The target is a bacterial UPF0033 domain-containing protein.

Target sequence: MKADKTLDIKGQVCPYTFVRSKLAIEKMSLGEVLEIITDHRPASENVPKSMENEGQKVLKIEQTAEKEWRILVRKDREKKK

Starting antibody Fv, numbered sequentially along each chain: VH: QVQLQESGPGLVKPSETLSLTCTVSGFSMSDYLLHWVRQAPGKGLEWLGVIDYLSQTLYNTPFTSRLTISVDTSKNQFSLKLSSVTAADTAVYYCARSLGKPLDHWGQGTLVTVSS VL: EIVLTQSPDFQSVTPKEKVTITCRASQSIGTNLHWYQQKPDQSPKLLIKHASTLESGIPSRFSGSGSGTDFTLTINSLEAEDAATYYCQQNDGKTLTFGQGTKLEIK

Co-folded model of the target and the binder:
């Protein structure tokens, strides 16, 4: 699955990982896919949960290395004005 | 007008819990990170911790065992509890917000004195 | 933990002079360094974000420069109202730390 934008947040921890991801997806169009790369295990669980709470759709959570996760999120909801 | 306002008791006894509330207006808590920072009299700024509107927290290492930050979005408030206080916790306490990494708006601060 | 060390701790300055304050980080932080002004009995106020970007409403006599580990805040022509304590701050997406502060007083 190909992403429309990639956000690399390796070296960052929660809640910064969530805020960075939220800001990135807010700049995207509905239906686009954001790829998020993190090396922080708690973020591999918390960022997907937080994105679903924001009304976005988590498509995939994949561990790609010993300390690296790939998260795919589709923008399904616009930011409320 | 973006505003942050600290409130709570100005005097706390040693070994008790310091409790403060920050009330915000002029922005959505869901768009910002919310911080507590303190400054002992005549001293520099010390970051305590941060929370988002979903209650995800990060605390500065020296405070991890004593500090709790909470948020109540329905009241436009977030709060600080610092347990087992000593005279070393006497400070002006500030709440502040960030969108990215700088703290772009601060409350006016409230002095909390820890004294018998 | 990233330690920020400011120099000088204190400086007595004359109006209209150029003032330079430095901040050194214990490891590279790119341009993730921000400067604050705190006047007596007031809360800190953001001056410069991301090393060199002036915050809206801040006079143009303030400027910032640097990247990596060495950063500078410059006041090009000091005014009396600039007497304050100045702090640098970093946030590396983990912990947030401040420099120890630099106090400027008017001669």
């Amino acid at each position: 699955m190909k992403a429309d934008k990639t956000l690399d947040i390796k070296g960052q921890v929660c809640p910064y990982t969530f805020v960075r991801s939220k800001l990135a997806i807010e700049k995207m169009s509905l239906g686009e896919v954001l790829e998020i790369i993190t090396d922080h295990r708690p973020a591999s669980e918390n960022v997907p949960k937080s994105m679903e709470n924001e009304g976005q759709k988590v498509l995939k959570i994949e561990q790609t290395a010993e300390k690296e996760w790939r998260i795919l999120v589709r923008k399904d909801r616009e930011k409320k004005k | 007008q973006v505003q942050l306002q600290e409130s709570g008791p100005g005097l706390v006894k040693p070994s008790e819990t310091l409790s403060l509330t920050c009330t915000v207006s002029g922005f959505s808590m869901s768009d910002y990170l919310l911080h507590w920072v303190r400054q002992a009299p005549g001293k520099g700024l010390e970051w305590l911790g941060v929370i988002d509107y979903l209650s995800q927290t990060l605390y500065n290492t020296p405070f991890t065992s004593r500090l709790t930050i909470s948020v109540d979005t329905s009241k436009n408030q977030f709060s600080l509890k610092l347990s087992s206080v000593t005279a070393a916790d006497t400070a002006v306490y500030y709440c502040a917000r960030s969108l990215g990494k700088p703290l772009d708006h601060w409350g006016q601060g409230t002095l909390v004195t820890v004294s018998s | 933990e990233i330690v920020l060390t400011q120099s000088p701790d204190f400086q007595s300055v004359t109006p209209k002079e150029k003032v330079t304050i430095t901040c050194r980080a214990s490891q590279s932080i790119g341009t993730n360094l921000h400067w604050y002004q705190q006047k007596p009995d007031q809360s800190p106020k953001l001056l410069i974000k991301h090393a060199s970007t002036l915050e809206s409403g801040i006079p143009s006599r303030f400027s910032g420069s640097g990247s990596g580990t060495d950063f500078t805040l410059t006041i090009n022509s000091l005014e009396a109202e600039d007497a304050a304590t100045y702090y640098c701050q970093q946030n590396d997406g983990k912990t947030l730390t401040f420099g120890q502060g630099t106090k400027l007083e008017i001669k």

Every structure and binding outcome described here is a computational prediction, not a measurement.

## Mutant 1

Is there a predicted binding penalty from changing heavy-chain leucine 54 to tyrosine?

None; it brings a large bonus, and this mutant becomes the incumbent, the design on which further substitutions are made. In CDR-H2, leucine rests against target Ser50. Tyrosine also reaches the target's helical Phe18, Asn53 and Glu54, and hydrogen-bonds to Glu54. Its broad ring and polar tip probably outweigh the contact that heavy-chain Tyr53 loses with target Phe18.

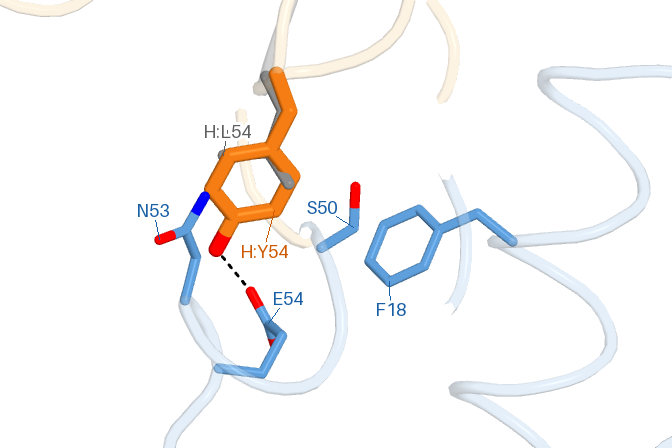
Heavy-chain leucine 54 (gray) to tyrosine (orange), with target Phe18, Ser50, Asn53 and Glu54 in blue. Dashes in these pictures mark polar contacts in a single prediction; the text goes by what most predictions agree on, which may be fewer bonds.

## Mutant 2

Is heavy-chain leucine 58 to threonine predicted to be favourable or unfavourable for binding?

Strongly unfavourable. This CDR-H2 leucine lies against target Val13 and Tyr16, whereas the threonine mutant cannot be placed reliably on the target. A shorter, more polar side chain probably covers this hydrophobic patch poorly.

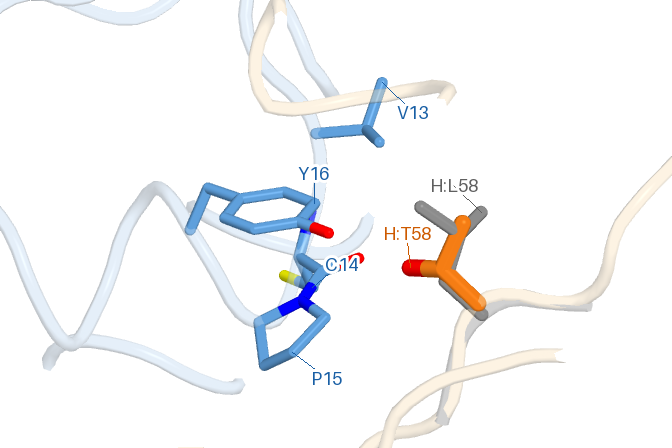
Heavy-chain leucine 58 to threonine, overlaid on the earlier design's pose, with target Val13, Cys14, Pro15 and Tyr16.

## Mutant 3

How does light-chain lysine 94 to tryptophan alter the modelled interaction with the target?

The interaction is greatly diminished. Lysine in CDR-L3 touches target loop residues Gly11 and Val13. Tryptophan keeps only Val13, and the backbone hydrogen bond between light-chain Gly93 and target Val13 disappears. The bulky ring may push the loops out of alignment.

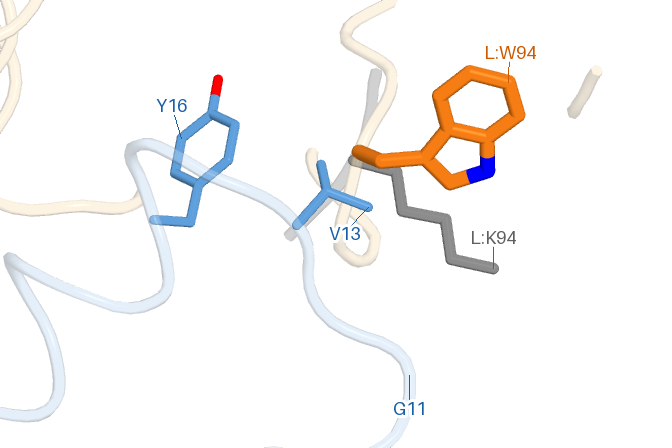
Light-chain lysine 94 to tryptophan, with target Gly11, Val13 and Tyr16.

## Mutant 4

For predicted binding, is heavy-chain aspartate 52 to methionine better, worse or a tie?

Far worse. Aspartate in CDR-H2 sits against target Pro15, and with methionine no dependable binding arrangement emerges. Although a hydrophobic side chain might seem a good partner for proline, this site may lack room for a longer one.

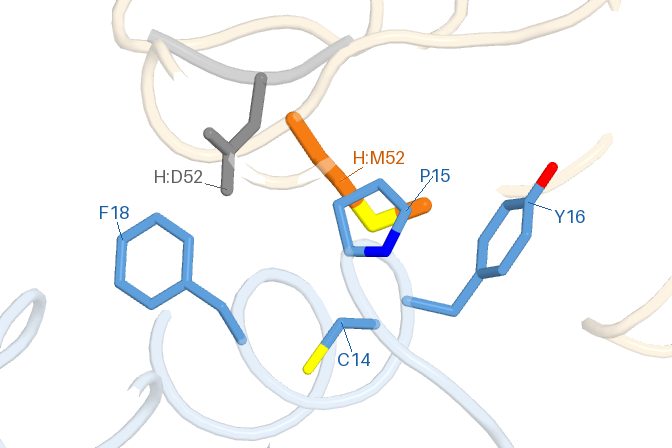
Heavy-chain aspartate 52 to methionine, overlaid on the earlier design's pose, with target Cys14, Pro15, Tyr16 and Phe18.

## Mutant 5

How would you characterise the impact of light-chain asparagine 91 to tryptophan on the bound state?

The modelled bound state is severely destabilised. This CDR-L3 asparagine both touches and hydrogen-bonds to target Tyr16. With tryptophan, the antibody's placement becomes uncertain, plausibly because the large ring cannot fit where the amide does.

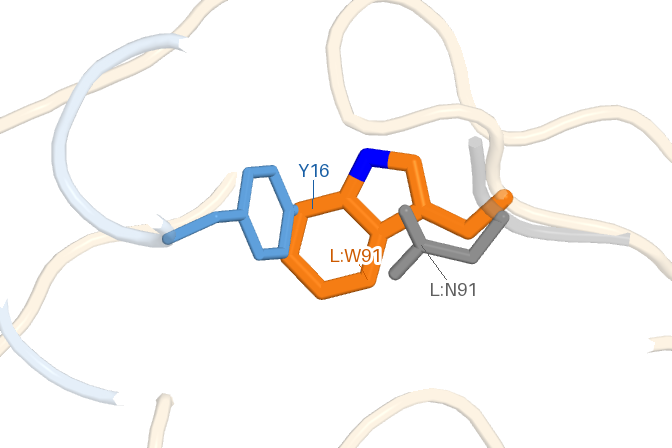
Light-chain asparagine 91 to tryptophan, overlaid on the earlier design's pose, with target Tyr16.

## Mutant 6

Does heavy-chain glutamine 56 to asparagine carry any binding penalty?

Yes, a penalty is predicted. In the incumbent, this CDR-H2 glutamine leans on target Asn46 and forms a hydrogen bond with it. Asparagine keeps the contact but loses the bond, probably because its side chain is one methylene group shorter.

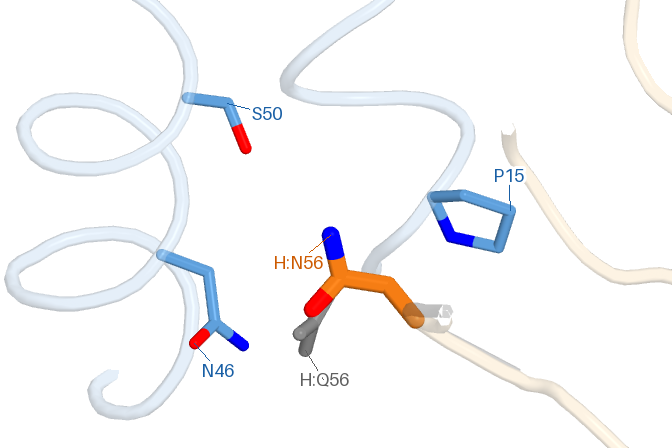
Heavy-chain glutamine 56 to asparagine, with target Pro15, Asn46 and Ser50.

## Mutant 7

Is heavy-chain aspartate 31 to arginine favourable or unfavourable for binding?

Highly unfavourable, the prediction says. Aspartate in CDR-H1 forms salt bridges with target Lys22 and Lys79, despite lying near the negatively charged target Glu26. Arginine gives up those bridges and puts a positive charge near Lys79. The lysines appear to decide which charge suits this spot.

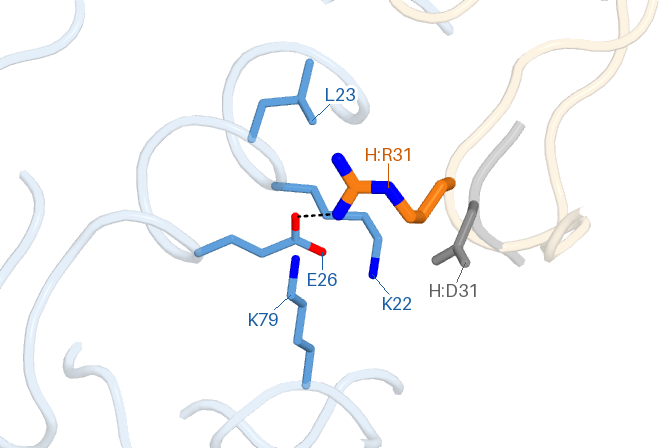
Heavy-chain aspartate 31 to arginine, with target Lys22, Leu23, Glu26 and Lys79.

## Mutant 8

What does heavy-chain glycine 100 to isoleucine do to the interaction between antibody and target?

The computed interaction is enhanced, and this mutant becomes the incumbent. Glycine in CDR-H3 makes no lasting contact, while isoleucine reaches Leu23 on a target helix. The added hydrophobic contact probably explains the gain, even though heavy-chain Lys101 now lies near the similarly charged target Arg20.

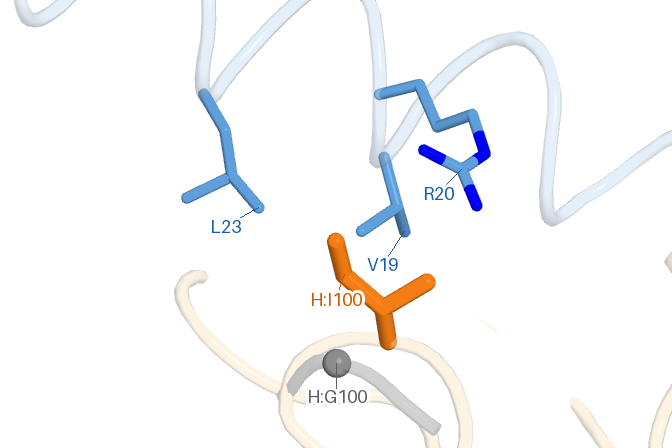
Heavy-chain glycine 100 to isoleucine, with target Val19, Arg20 and Leu23.

## Mutant 9

Would you tag heavy-chain histidine 35 to methionine as better, worse or a tie?

Roughly a tie in predicted binding, so histidine stays. Histidine only grazes target Tyr16, and methionine settles against it more fully. The contacts do not explain why that closer fit brings no clear gain.

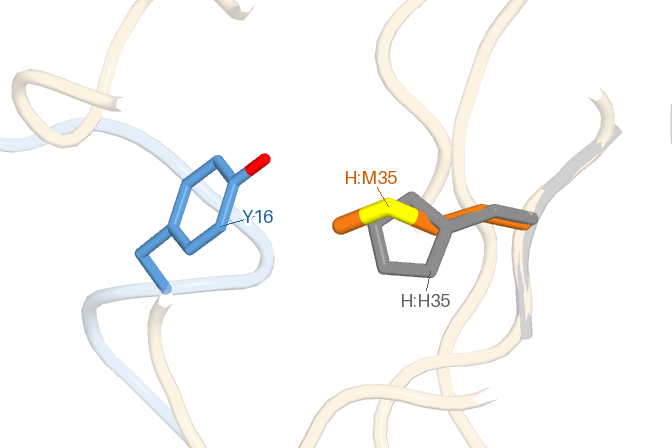
Heavy-chain histidine 35 to methionine, with target Tyr16.

## Mutant 10

What impact does heavy-chain serine 30 to tyrosine have on the bound state?

The predicted bound state is destabilised. This CDR-H1 position keeps its backbone hydrogen bond to target Lys22, while tyrosine adds packing against target Lys22 and Glu54 and a hydrogen bond to Glu54. However, heavy-chain Tyr54 loses contact with target Ser50. The tyrosines may compete around Glu54, so that new contacts disturb a more useful arrangement.

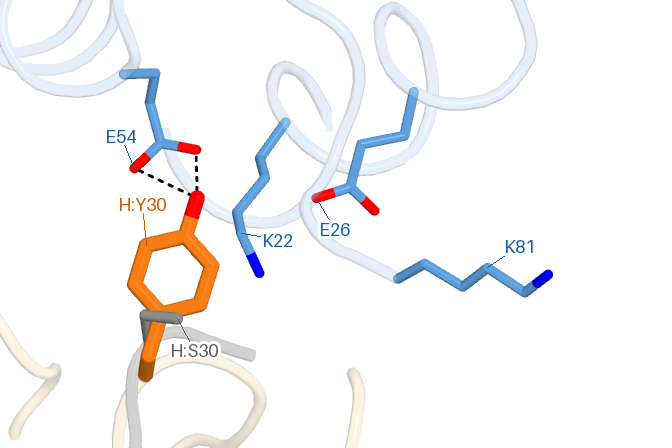
Heavy-chain serine 30 to tyrosine, with target Lys22, Glu26, Glu54 and Lys81.

## Mutant 11

Is any binding penalty expected from heavy-chain tyrosine 54 to asparagine?

Yes, a penalty is expected. Asparagine merely brushes target Phe18, Ser50 and Asn53 and lacks tyrosine's hydrogen bond to target Glu54. Heavy-chain Tyr53 picks up contact with Phe18 and a bond to Glu54, but apparently cannot make up for the missing ring.

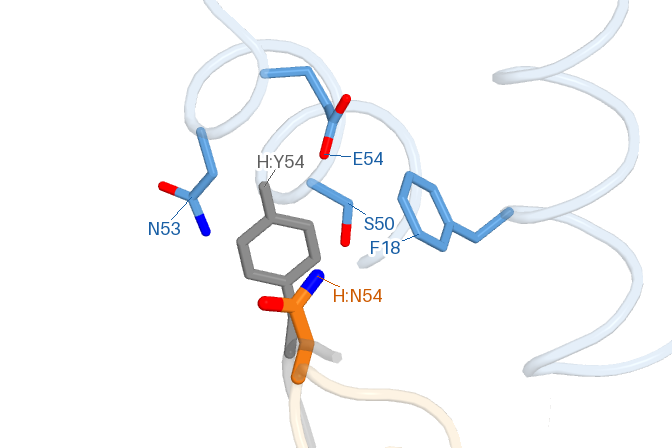
Heavy-chain tyrosine 54 to asparagine, with target Phe18, Ser50, Asn53 and Glu54.

## Mutant 12

Should heavy-chain leucine 58 to tyrosine be favourable or unfavourable for binding?

It is predicted to be very unfavourable. Leucine's fit against target Val13 and Tyr16 gives way to a complex with no trustworthy geometry. Since the smaller threonine also fares badly, the site seems to need both leucine's size and its nonpolar character.

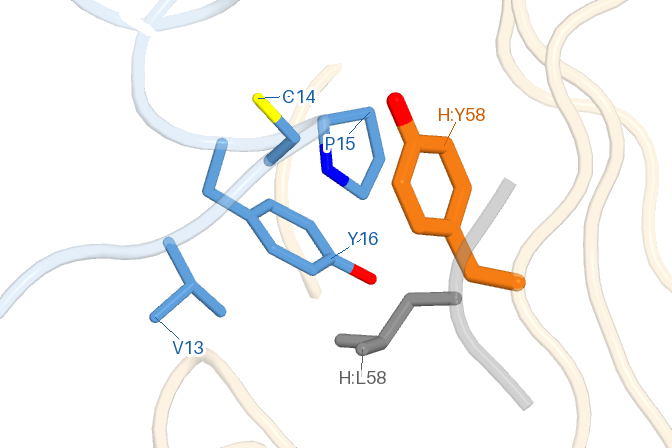
Heavy-chain leucine 58 to tyrosine, with target Val13, Cys14, Pro15 and Tyr16.

## Mutant 13

How does heavy-chain tyrosine 54 to histidine alter the interaction with the target?

The modelled interaction is diminished. Histidine still meets target Phe18, Ser50 and Asn53 and hydrogen-bonds to target Glu54, but no longer lies snugly against that glutamate. This suggests that the hydrogen bond alone is insufficient and that tyrosine's larger surface matters.

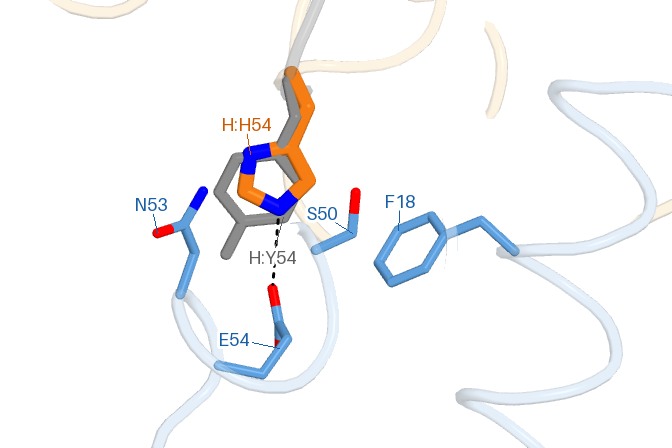
Heavy-chain tyrosine 54 to histidine, with target Phe18, Ser50, Asn53 and Glu54.

## Mutant 14

Against the incumbent, is heavy-chain tyrosine 54 to leucine better, worse or a tie?

Worse in predicted binding. The starting residue, now alongside heavy-chain Ile100, touches target Phe18 and Ser50 but loses Asn53 and Glu54. Heavy-chain Tyr53 regains target Phe18 and its bond to Glu54, and heavy-chain Gln56 bonds to target Ser50. These adjustments seem unable to replace tyrosine's reach.

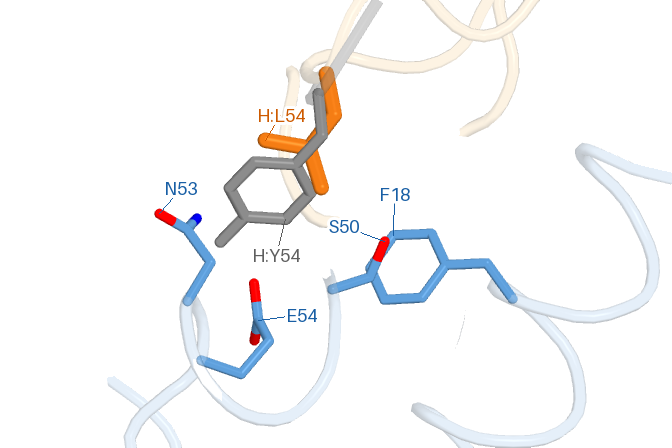
Heavy-chain tyrosine 54 to leucine, with target Phe18, Ser50, Asn53 and Glu54.

## Mutant 15

Is there any binding penalty from light-chain asparagine 91 to glutamine?

Essentially none is predicted, and no bonus either, so asparagine stays. Either amide touches target Tyr16 and hydrogen-bonds to it. The position appears to tolerate a little extra length when the chemistry is preserved, though not tryptophan's bulk.

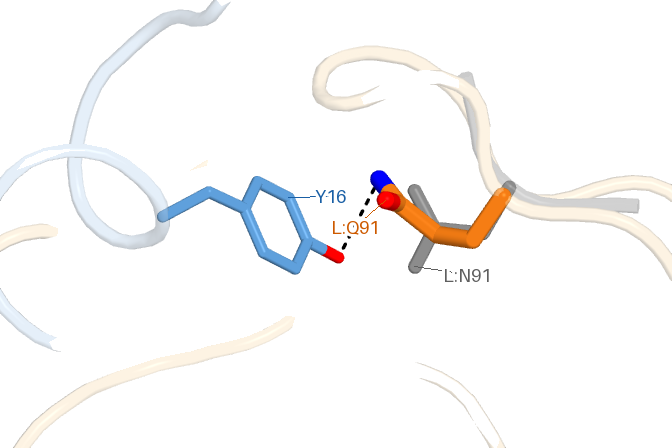
Light-chain asparagine 91 to glutamine, with target Tyr16.

## Mutant 16

Is heavy-chain aspartate 52 to asparagine favourable or unfavourable for computed binding?

Unfavourable. Contact with target Pro15 survives, but heavy-chain Gln56 switches its hydrogen bond from target Asn46 to Ser50. Aspartate's charge may help organise CDR-H2, while asparagine's similar size could explain why it costs less than methionine.

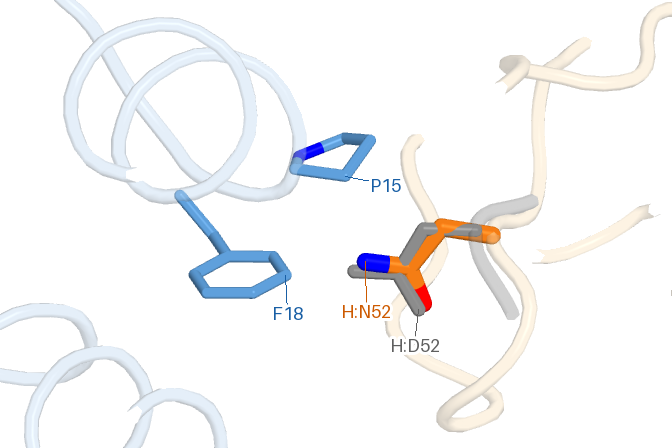
Heavy-chain aspartate 52 to asparagine, with target Pro15 and Phe18.

## Mutant 17

How does heavy-chain lysine 101 to aspartate change the interaction between antibody and target?

The predicted interaction is enhanced, and this mutant becomes the incumbent. Lysine in CDR-H3 holds a positive charge near target Arg20. Aspartate makes no persistent target contact, so the gain probably comes from relieving repulsion rather than from a new salt bridge.

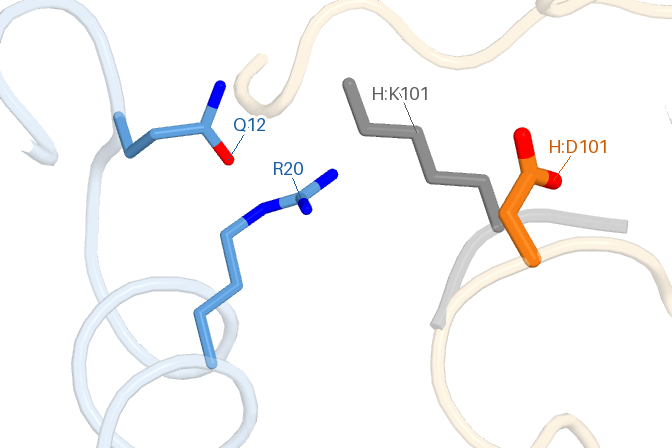
Heavy-chain lysine 101 to aspartate, with target Gln12 and Arg20.

## What this target wants

The best design overall is mutant 17, which combines three heavy-chain substitutions: leucine 54 to tyrosine, glycine 100 to isoleucine and lysine 101 to aspartate. It is predicted to bind far better than the start, and its interface is modelled with confidence.

Final sequence: VH: QVQLQESGPGLVKPSETLSLTCTVSGFSMSDYLLHWVRQAPGKGLEWLGVIDYYSQTLYNTPFTSRLTISVDTSKNQFSLKLSSVTAADTAVYYCARSLIDPLDHWGQGTLVTVSS VL: EIVLTQSPDFQSVTPKEKVTITCRASQSIGTNLHWYQQKPDQSPKLLIKHASTLESGIPSRFSGSGSGTDFTLTINSLEAEDAATYYCQQNDGKTLTFGQGTKLEIK

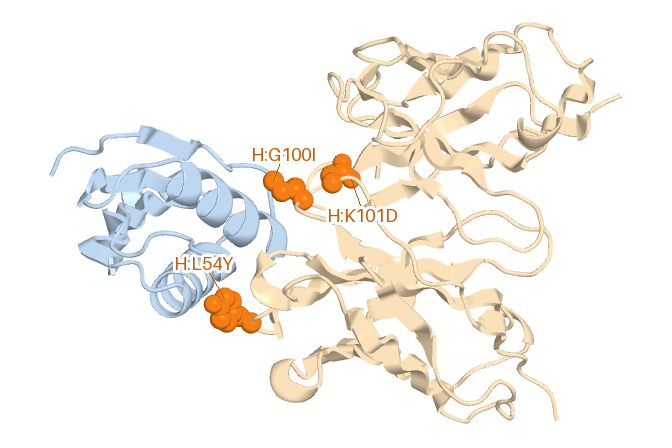
The whole final complex, with the target pale blue, the antibody pale orange and side chains that differ from the start as orange spheres.

Along the target's helices, the predictions favour tyrosine at heavy-chain 54, spanning target Phe18, Ser50, Asn53 and Glu54, and a glutamine at heavy-chain 56 to bond with target Asn46. They also favour aliphatic cover. Heavy-chain Leu33, Val50 and Leu58 share the patch formed by target Val13, Pro15, Tyr16 and Val19. Heavy-chain Leu99 and Ile100 meet target Leu23, and in the final model Ile100 also reaches target Val19 and Arg20.

For charge, the predictions favour aspartate at heavy-chain 31, facing target Lys22 and Lys79, and at heavy-chain 52 and 101. On the light chain, they favour an amide at 91 for target Tyr16, and lysine over tryptophan at 94, preserving the backbone bond from light-chain Gly93 to target Val13.

They argue against positive charge at heavy-chain 31 or 101, smaller side chains at heavy-chain 54, 56 or 58, and the bulkier replacements tried at heavy-chain 30, 52 and 58 and light-chain 91 and 94.